# Designing a minibinder for a TatD family deoxyribonuclease

The target is a TatD family deoxyribonuclease from Fonsibacter.

Target sequence: MIIDSHCHLDYEPLINNINDVLLNAKKNNITNLLTIGTSLESSKKVLEIVEKYENIYGAIGIHPNSTTSHLKDLDKLIDIKKKSKKIIGFGETGLDYFYKRSEKKDQIFSFEKHIEFAISEKVPVIIHTRDADEDTISIIKNYYKKTKFLIHCFTGSLDFAKNLLDLECLISFSGIITFKKSTDLRNVVKYVPMEKMLIETDSPYLSPDPLRGKSNEPANVKIVAENIAMIKKITLEEVANITTKNFKNFFFNE

Starting binder sequence: MKFRFKAPSELDADKYAQSVFEDVDYELYQDEDGNWVVEVDEEDLTEEEKERARAFFEELKRRR

Predicted complex (target, then binder):
Amino acid sequence: MIIDSHCHLDYEPLINNINDVLLNAKKNNITNLLTIGTSLESSKKVLEIVEKYENIYGAIGIHPNSTTSHLKDLDKLIDIKKKSKKIIGFGETGLDYFYKRSEKKDQIFSFEKHIEFAISEKVPVIIHTRDADEDTISIIKNYYKKTKFLIHCFTGSLDFAKNLLDLECLISFSGIITFKKSTDLRNVVKYVPMEKMLIETDSPYLSPDPLRGKSNEPANVKIVAENIAMIKKITLEEVANITTKNFKNFFFNE
Amino acid sequence: MKFRFKAPSELDADKYAQSVFEDVDYELYQDEDGNWVVEVDEEDLTEEEKERARAFFEELKRRR
Repeated sequence: MIIDSHCHLDYEPLINNINDVLLNAKKNNITNLLTIGTSLESSKKVLEIVEKYENIYGAIGIHPNSTTSHLKDLDKLIDIKKKSKKIIGFGETGLDYFYKRSEKKDQIFSFEKHIEFAISEKVPVIIHTRDADEDTISIIKNYYKKTKFLIHCFTGSLDFAKNLLDLECLISFSGIITFKKSTDLRNVVKYVPMEKMLIETDSPYLSPDPLRGKSNEPANVKIVAENIAMIKKITLEEVANITTKNFKNFFFNE
Repeated sequence: MKFRFKAPSELDADKYAQSVFEDVDYELYQDEDGNWVVEVDEEDLTEEEKERARAFFEELKRRR
């Protein structure tokens, strides 16, 4: 039993092949998926998907790269959340200072609004962060213990990971951990306790080695789990069981 | 010299660049026709990265 904690099922090519995508996931023991909205329109599609498929959960949000042109859509996210108990988080939200086309002030405003929605609706926040370590830590600290935070697709430094763990965040890893040059990131995987770890594909993106250059899908989260098993020197079954337990505890208080 | 490929949206361009390149600075911009372009110095790429990017771009065209 493995859970892909972050995918974009509403995106091409996944949406047009969704039955085959879900069949491949099932064949590889990927029993549950969390699909993540990135805009109001994407979040509406996420709602449709979670209502159609029993084993799929959703999160809704405005991606930090889209904030400058979509701030007016923030308040509409609450309406979507209220339509389904299978919407279990707010995200994808956060800060991306590598991508300089969305203003920092708009990203910060949107990020804090998502956190406020998450507090009000009693669900976790799913965070994208790139080149924004200091502001990410500062904002999470302002809301410490008021909601739960997951850093999706971690690519940061060991020091950043340590600071996030001190704030009781969960950290997820994607196919990037399999990339040839990701040696430093694999050292972060070694450091992060298994109890604080999730796994994901970020499909259709970020296919793990040896599938680089091809479209990704949730079934490939098994390769991420296998790589973590090798890095941590534990079995694939142990990775699957611990990360699934972490997901259920984090999103469902189980 | 510059290596370039196009994607149908801004987010796809950024995400696909991350999918095919490793620790490489790249630029994103919109061309005159409205296409999103990923641009990177070829000197920063290995031959394997160039081949991977070309193969991915061909697959992306086939989806249309």

Every structure and binding outcome here is computed from models of the complex, not measured.

## Leucine in place of Asp14

The starting binder is our first reference. In its first helix, Asp14 forms a salt bridge with the target's Arg130, rests against Tyr99 and sits near the like-charged Asp96. Leucine in its place is predicted to impair binding, so the reference stays.

Leu14 still touches Tyr99, but the salt bridge is gone, and the binder's Glu10 loses its hold on Tyr99. Pairing with Arg130 probably outweighs any repulsion from Asp96.

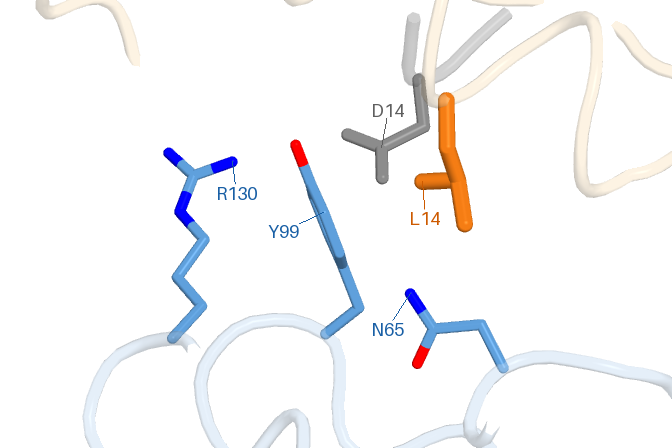
Leucine (orange) in place of Asp14 (gray), with the target's Asn65, Tyr99 and Arg130 in blue. Here and below, any dashes link polar atoms that lie close in one sampled model; a bond that most other predictions lack is treated as absent in the text.

## Glutamate in place of Leu28

Leu28, on the binder's second strand, lies against the target's Tyr99, and its backbone hydrogen-bonds to Arg101. With glutamate here, the design is a poorer predicted binder and is dropped.

Glu28 keeps the Tyr99 contact and trades the hydrogen bond for a salt bridge with Arg101, while the binder's Glu10 parts from Tyr99. The new charge pair may not repay those losses.

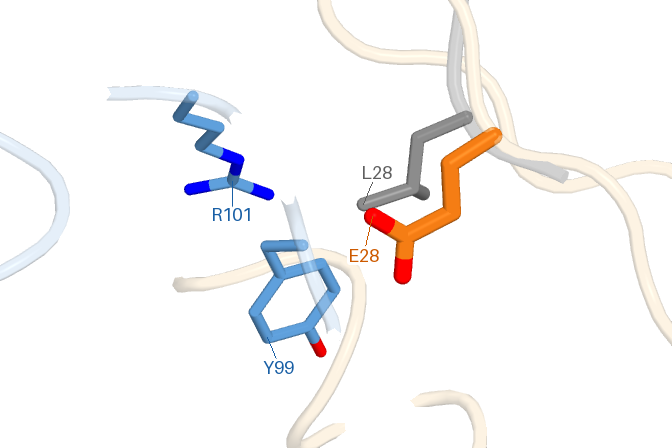
Glutamate in place of Leu28, beside the target's Tyr99 and Arg101.

## Leucine in place of Glu10 and Arg63, aspartate in place of Gln18, alanine in place of Phe56

In the binder's first helix, Glu10 hydrogen-bonds to the target's Tyr99, and Gln18 brushes its Arg130, Phe179, Leu206 and Arg212. In the second helix, Phe56 covers the target's Gly213 and Lys214, and Arg63 meets its Pro13. The predicted effect of replacing all four is strongly negative, and none of the substitutions is kept.

The model can no longer place the binder reliably. Lost contacts on both helices could be responsible, but no single substitution can be blamed.

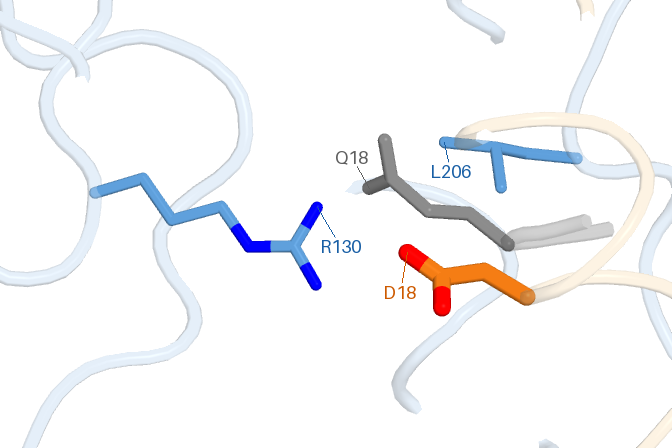
Aspartate in place of Gln18, with the target's Arg130 and Leu206.

## Serine in place of Trp36

Trp36, on the binder's third strand, only grazes the target's Arg101. With serine there, the modelled interface deteriorates, so tryptophan stays.

Ser36 makes no consistent contact with the target. The interface contacts explain little here, and the large ring may instead support the binder's own fold.

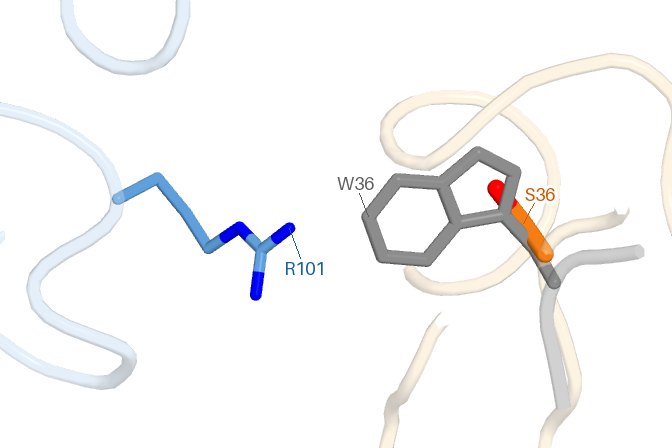
Serine in place of Trp36, near the target's Arg101.

## Lysine in place of Asp23

The binder's loop residue Asp23 has marginal contact with the target's Lys181. Reversing its charge with lysine makes the design less likely to bind, by the model, and the reference stands.

Lys23 finds no steady partner, and its neighbour Glu22 loses its hydrogen bonds to the backbone of the target's Lys180 and Lys181. A positive charge near these lysines plausibly pushes the loop out of position.

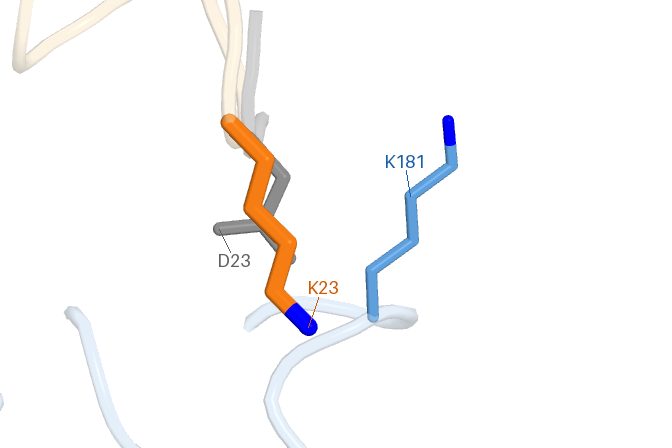
Lysine in place of Asp23, near the target's Lys181.

## Glutamate in place of Phe21

In the same binder loop, Phe21 just reaches the target's Arg212. Glutamate in its place gives a far poorer predicted binder, which is discarded.

No dependable binding arrangement emerges. So faint a contact cannot explain this, which suggests that the ring helps hold the binder in shape.

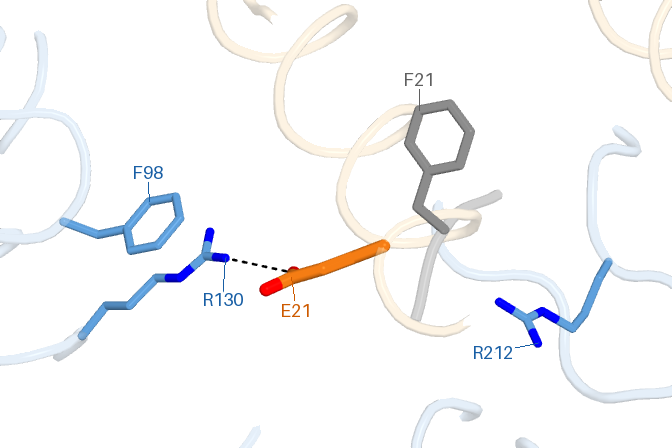
Glutamate in place of Phe21, with the target's Phe98, Arg130 and Arg212.

## Tyrosine in place of Arg52

Arg52, in the binder's second helix, presses against the target's Arg212 and Gly213, bringing positive charges together. Tyrosine here is predicted to improve binding, and this design becomes the reference.

Tyr52 still lies against Arg212. The likely benefit is relief from repulsion, with a neutral aromatic ring offering a surface that suits arginine.

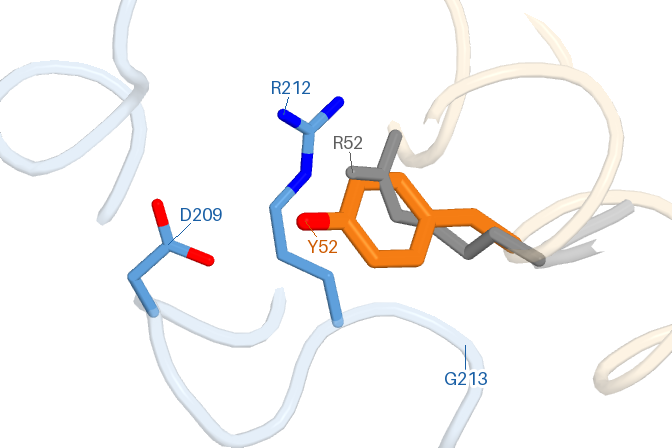
Tyrosine in place of Arg52, with the target's Asp209, Arg212 and Gly213.

## Phenylalanine in place of Tyr29

Tyr29, on the binder's second strand, skims the target's Arg101. Phenylalanine removes its hydroxyl and leaves predicted binding about the same, so the reference keeps tyrosine.

Phe29 has no lasting contact with the target, and the hydroxyl appears to contribute little.

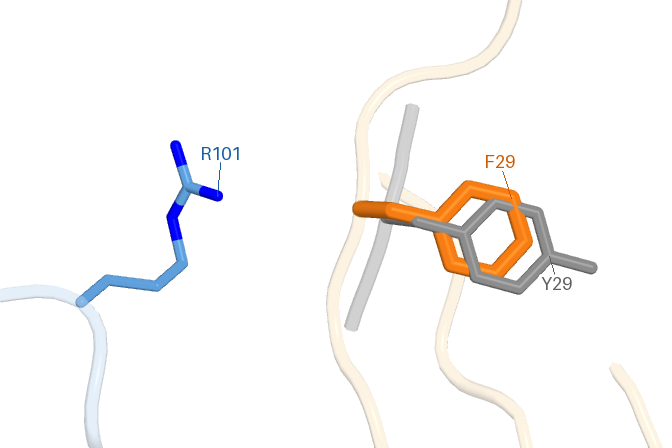
Phenylalanine in place of Tyr29, near the target's Arg101.

## Phenylalanine in place of Leu11

Leu11, in the binder's first helix, rests on the target's Tyr11. With phenylalanine, the modelled interface improves, and the substitution joins Tyr52 in the reference.

Phe11 keeps that contact and also reaches the target's Thr38, His63 and Tyr205. The larger ring probably fills a partly aromatic recess more completely than leucine does.

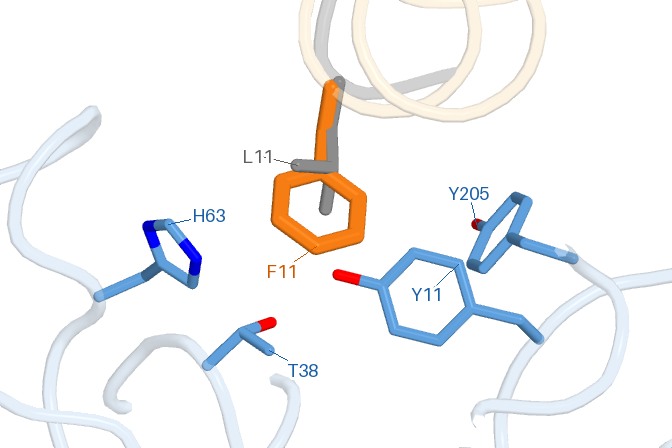
Phenylalanine in place of Leu11, among the target's Tyr11, Thr38, His63 and Tyr205.

## Glutamine in place of Glu48, phenylalanine in place of Tyr52, leucine in place of Phe56, tyrosine in place of Glu59

All four positions lie in the binder's second helix. Glu48 forms a salt bridge with the target's Lys180, Tyr52 meets its Arg212, Phe56 covers its Gly213 and Lys214, and Glu59 hydrogen-bonds to its Ser215. The combined predicted effect is roughly neutral, and the reference is unchanged.

Gln48 loses the salt bridge, and Tyr59 touches Ser215 without hydrogen bonding. Phe52 stays on Arg212, while Leu56 gains a backbone-to-backbone hydrogen bond with Gly213. Gains and losses may cancel, but this design cannot separate them.

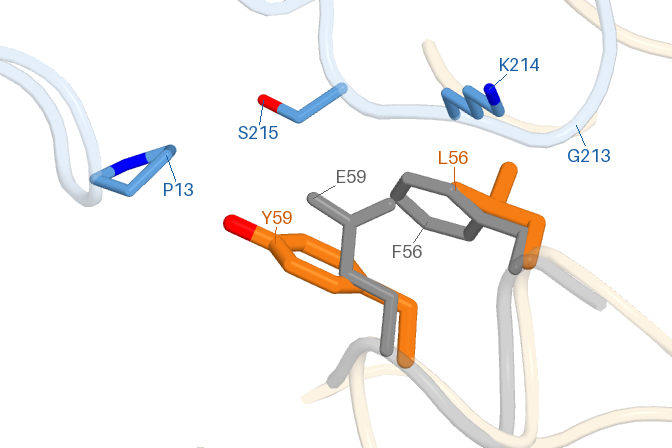
Leucine in place of Phe56 and tyrosine in place of Glu59, with the target's Pro13, Gly213, Lys214 and Ser215.

## Leucine in place of Phe21

The binder's Phe21, in light contact with the target's Arg212, now becomes leucine. The predicted effect is negative, so phenylalanine remains.

Leu21 touches Arg212 just as lightly, but the binder's Phe11 and Glu48 lose packing against the target's Thr38 and Lys180, respectively. Leucine costs less than glutamate does, consistent with a structural role that needs hydrophobic bulk and is best filled by the ring.

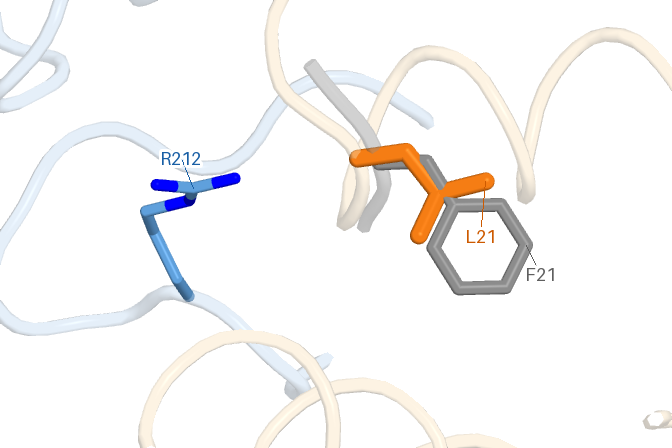
Leucine in place of Phe21, near the target's Arg212.

## Phenylalanine in place of Val24

The binder's loop residue Val24 makes glancing contact with the target's Phe98. With phenylalanine here, the design is much less likely to bind, by the model, and is set aside.

Phe24 brushes the target's Lys181 instead, and the binder's Glu59 loses its hydrogen bond to the backbone of the target's Ser215. These changes hardly explain so large an effect. Perhaps the bulky ring distorts the loop.

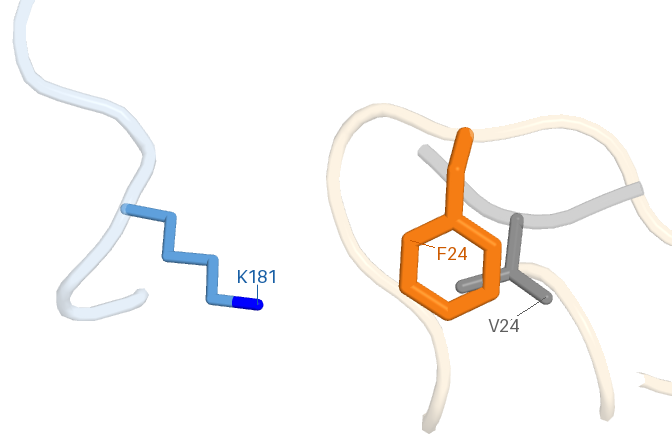
Phenylalanine in place of Val24, near the target's Lys181.

## Leucine in place of Phe56

The binder's Phe56, lying over the target's Gly213 and Lys214, is now replaced by leucine alone. The design is a better predicted binder and becomes the reference.

Leu56 sits against Gly213, and their backbones hydrogen-bond. The binder's Glu22 also gains hydrogen bonds to the target's Ser182, while losing packing against Arg212. A smaller side chain may let the backbones approach, a benefit that the accompanying substitutions apparently offset in the earlier Leu56 design.

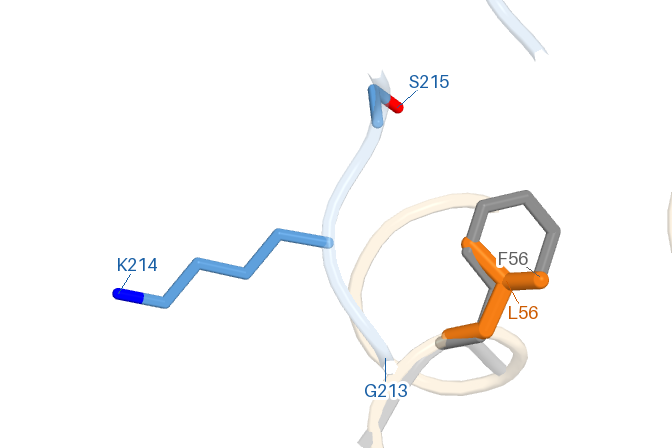
Leucine in place of Phe56, with the target's Gly213, Lys214 and Ser215.

## Valine in place of Lys15

Lys15, in the binder's first helix, forms a salt bridge with the target's Asp202 and lies along Tyr205. Valine is predicted to impair binding severely, so lysine is retained.

The binder's placement becomes uncertain. Valine is short, uncharged and less suited to helices, so it probably replaces neither interaction and may also weaken the helix.

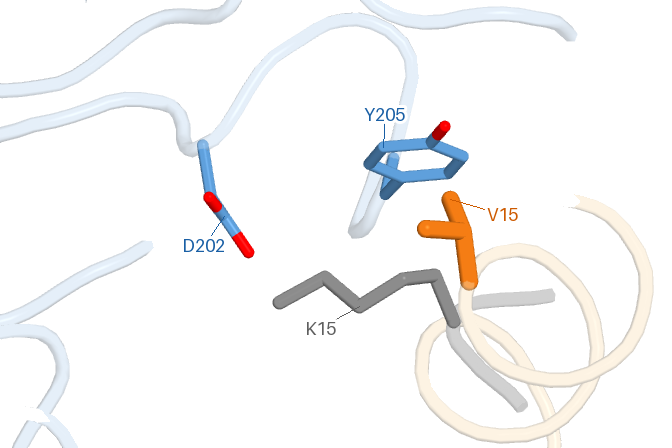
Valine in place of Lys15, laid onto the reference's pose, with the target's Asp202 and Tyr205.

## Aspartate in place of Thr46

Thr46, in the loop before the binder's second helix, scarcely contacts the target's Lys181. With aspartate, the design is about as likely to bind, by the model, and is not carried forward.

Asp46 does form a salt bridge with the target's Lys180. That lysine already pairs with the binder's Glu48, so another acidic partner may add little.

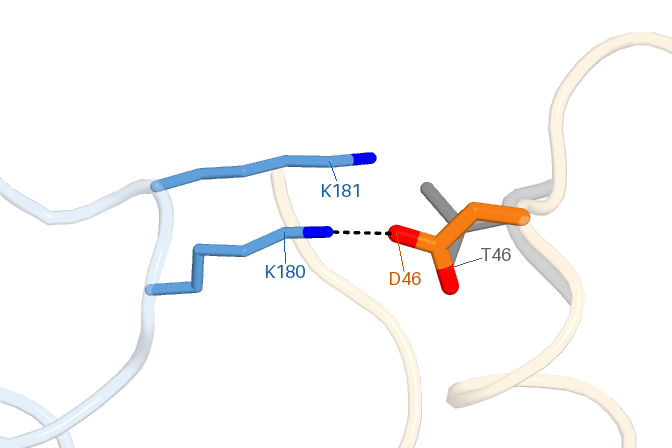
Aspartate in place of Thr46, beside the target's Lys180 and Lys181.

## Tryptophan in place of Tyr26, aspartate in place of Glu48, arginine in place of Ala55, leucine in place of Phe57

The binder's loop residue Tyr26 rests on the target's Phe98 and hydrogen-bonds to Arg130. In the binder's second helix, Glu48 pairs with the target's Lys180, Ala55 touches its Gly213, and Phe57 has no stable target contact. With all four substitutions, the modelled interface improves, making this the reference.

Trp26 keeps the Phe98 contact but not the hydrogen bond, Asp48 preserves the salt bridge, and Leu57 stays off the interface. Arg55 still touches Gly213 and adds hydrogen bonds to the target's backbone at Pro210 and Arg212. Elsewhere, the binder's Phe11 reaches the target's His8, while hydrogen bonds to the target's Asn65 and Ser182 disappear. Arg55 is a plausible contributor, but the gain can only be credited to the group.

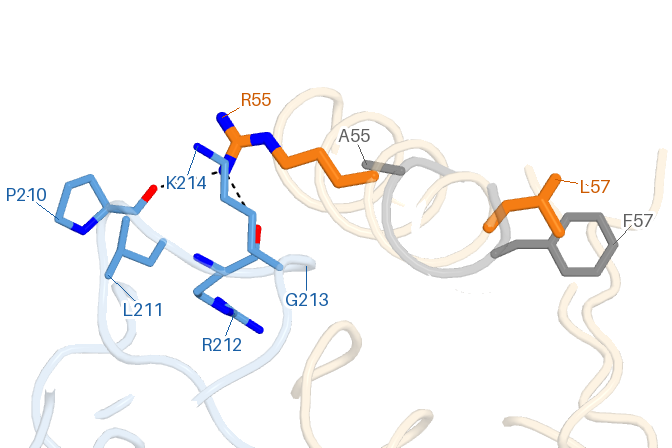
Arginine in place of Ala55 and leucine in place of Phe57, with the target's Pro210 through Lys214.

## The resulting binder

That design is the best overall, a far better predicted binder than the start, with a confidently modelled interface. It carries Phe11, Trp26, Asp48, Tyr52, Arg55, Leu56 and Leu57.

Final sequence: MKFRFKAPSEFDADKYAQSVFEDVDWELYQDEDGNWVVEVDEEDLTEDEKEYARRLLEELKRRR

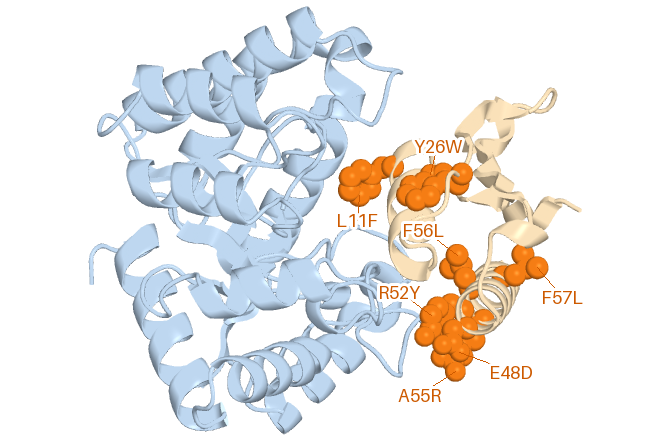
The whole final complex, with the target pale blue, the binder pale orange and the side chains that differ from the start as orange spheres.

## What this target wants from a binder

On the binder's first helix, the predictions favor an aromatic ring at position 11 for the patch around the target's Tyr11, His63 and Tyr205. They also favor matched charges, with aspartate at 14 for the target's Arg130 and lysine at 15 for its Asp202.

In the following binder loop, they favor keeping Phe21, an acidic Asp23 and a compact Val24, although these hardly meet the target. The direct contacts come from Glu22, which pairs with the target's Arg212, and an aromatic residue at 26 against its Phe98.

The second helix runs along the target's loop from Asp209 to Ser215. Here the predictions favor a neutral aromatic at 52 and leucine at 56. The best design also has arginine at 55 bonding to that loop's backbone and an acid at 48 facing the target's Lys180, though neither is tested alone.

The predictions argue against positive charge at binder positions 23 and 52, hydrophobic replacements at 14 and 15, glutamate at 28, extra bulk at 24, and removing the rings at 21 and 36. They also suggest that a new salt bridge is not enough by itself to improve a design.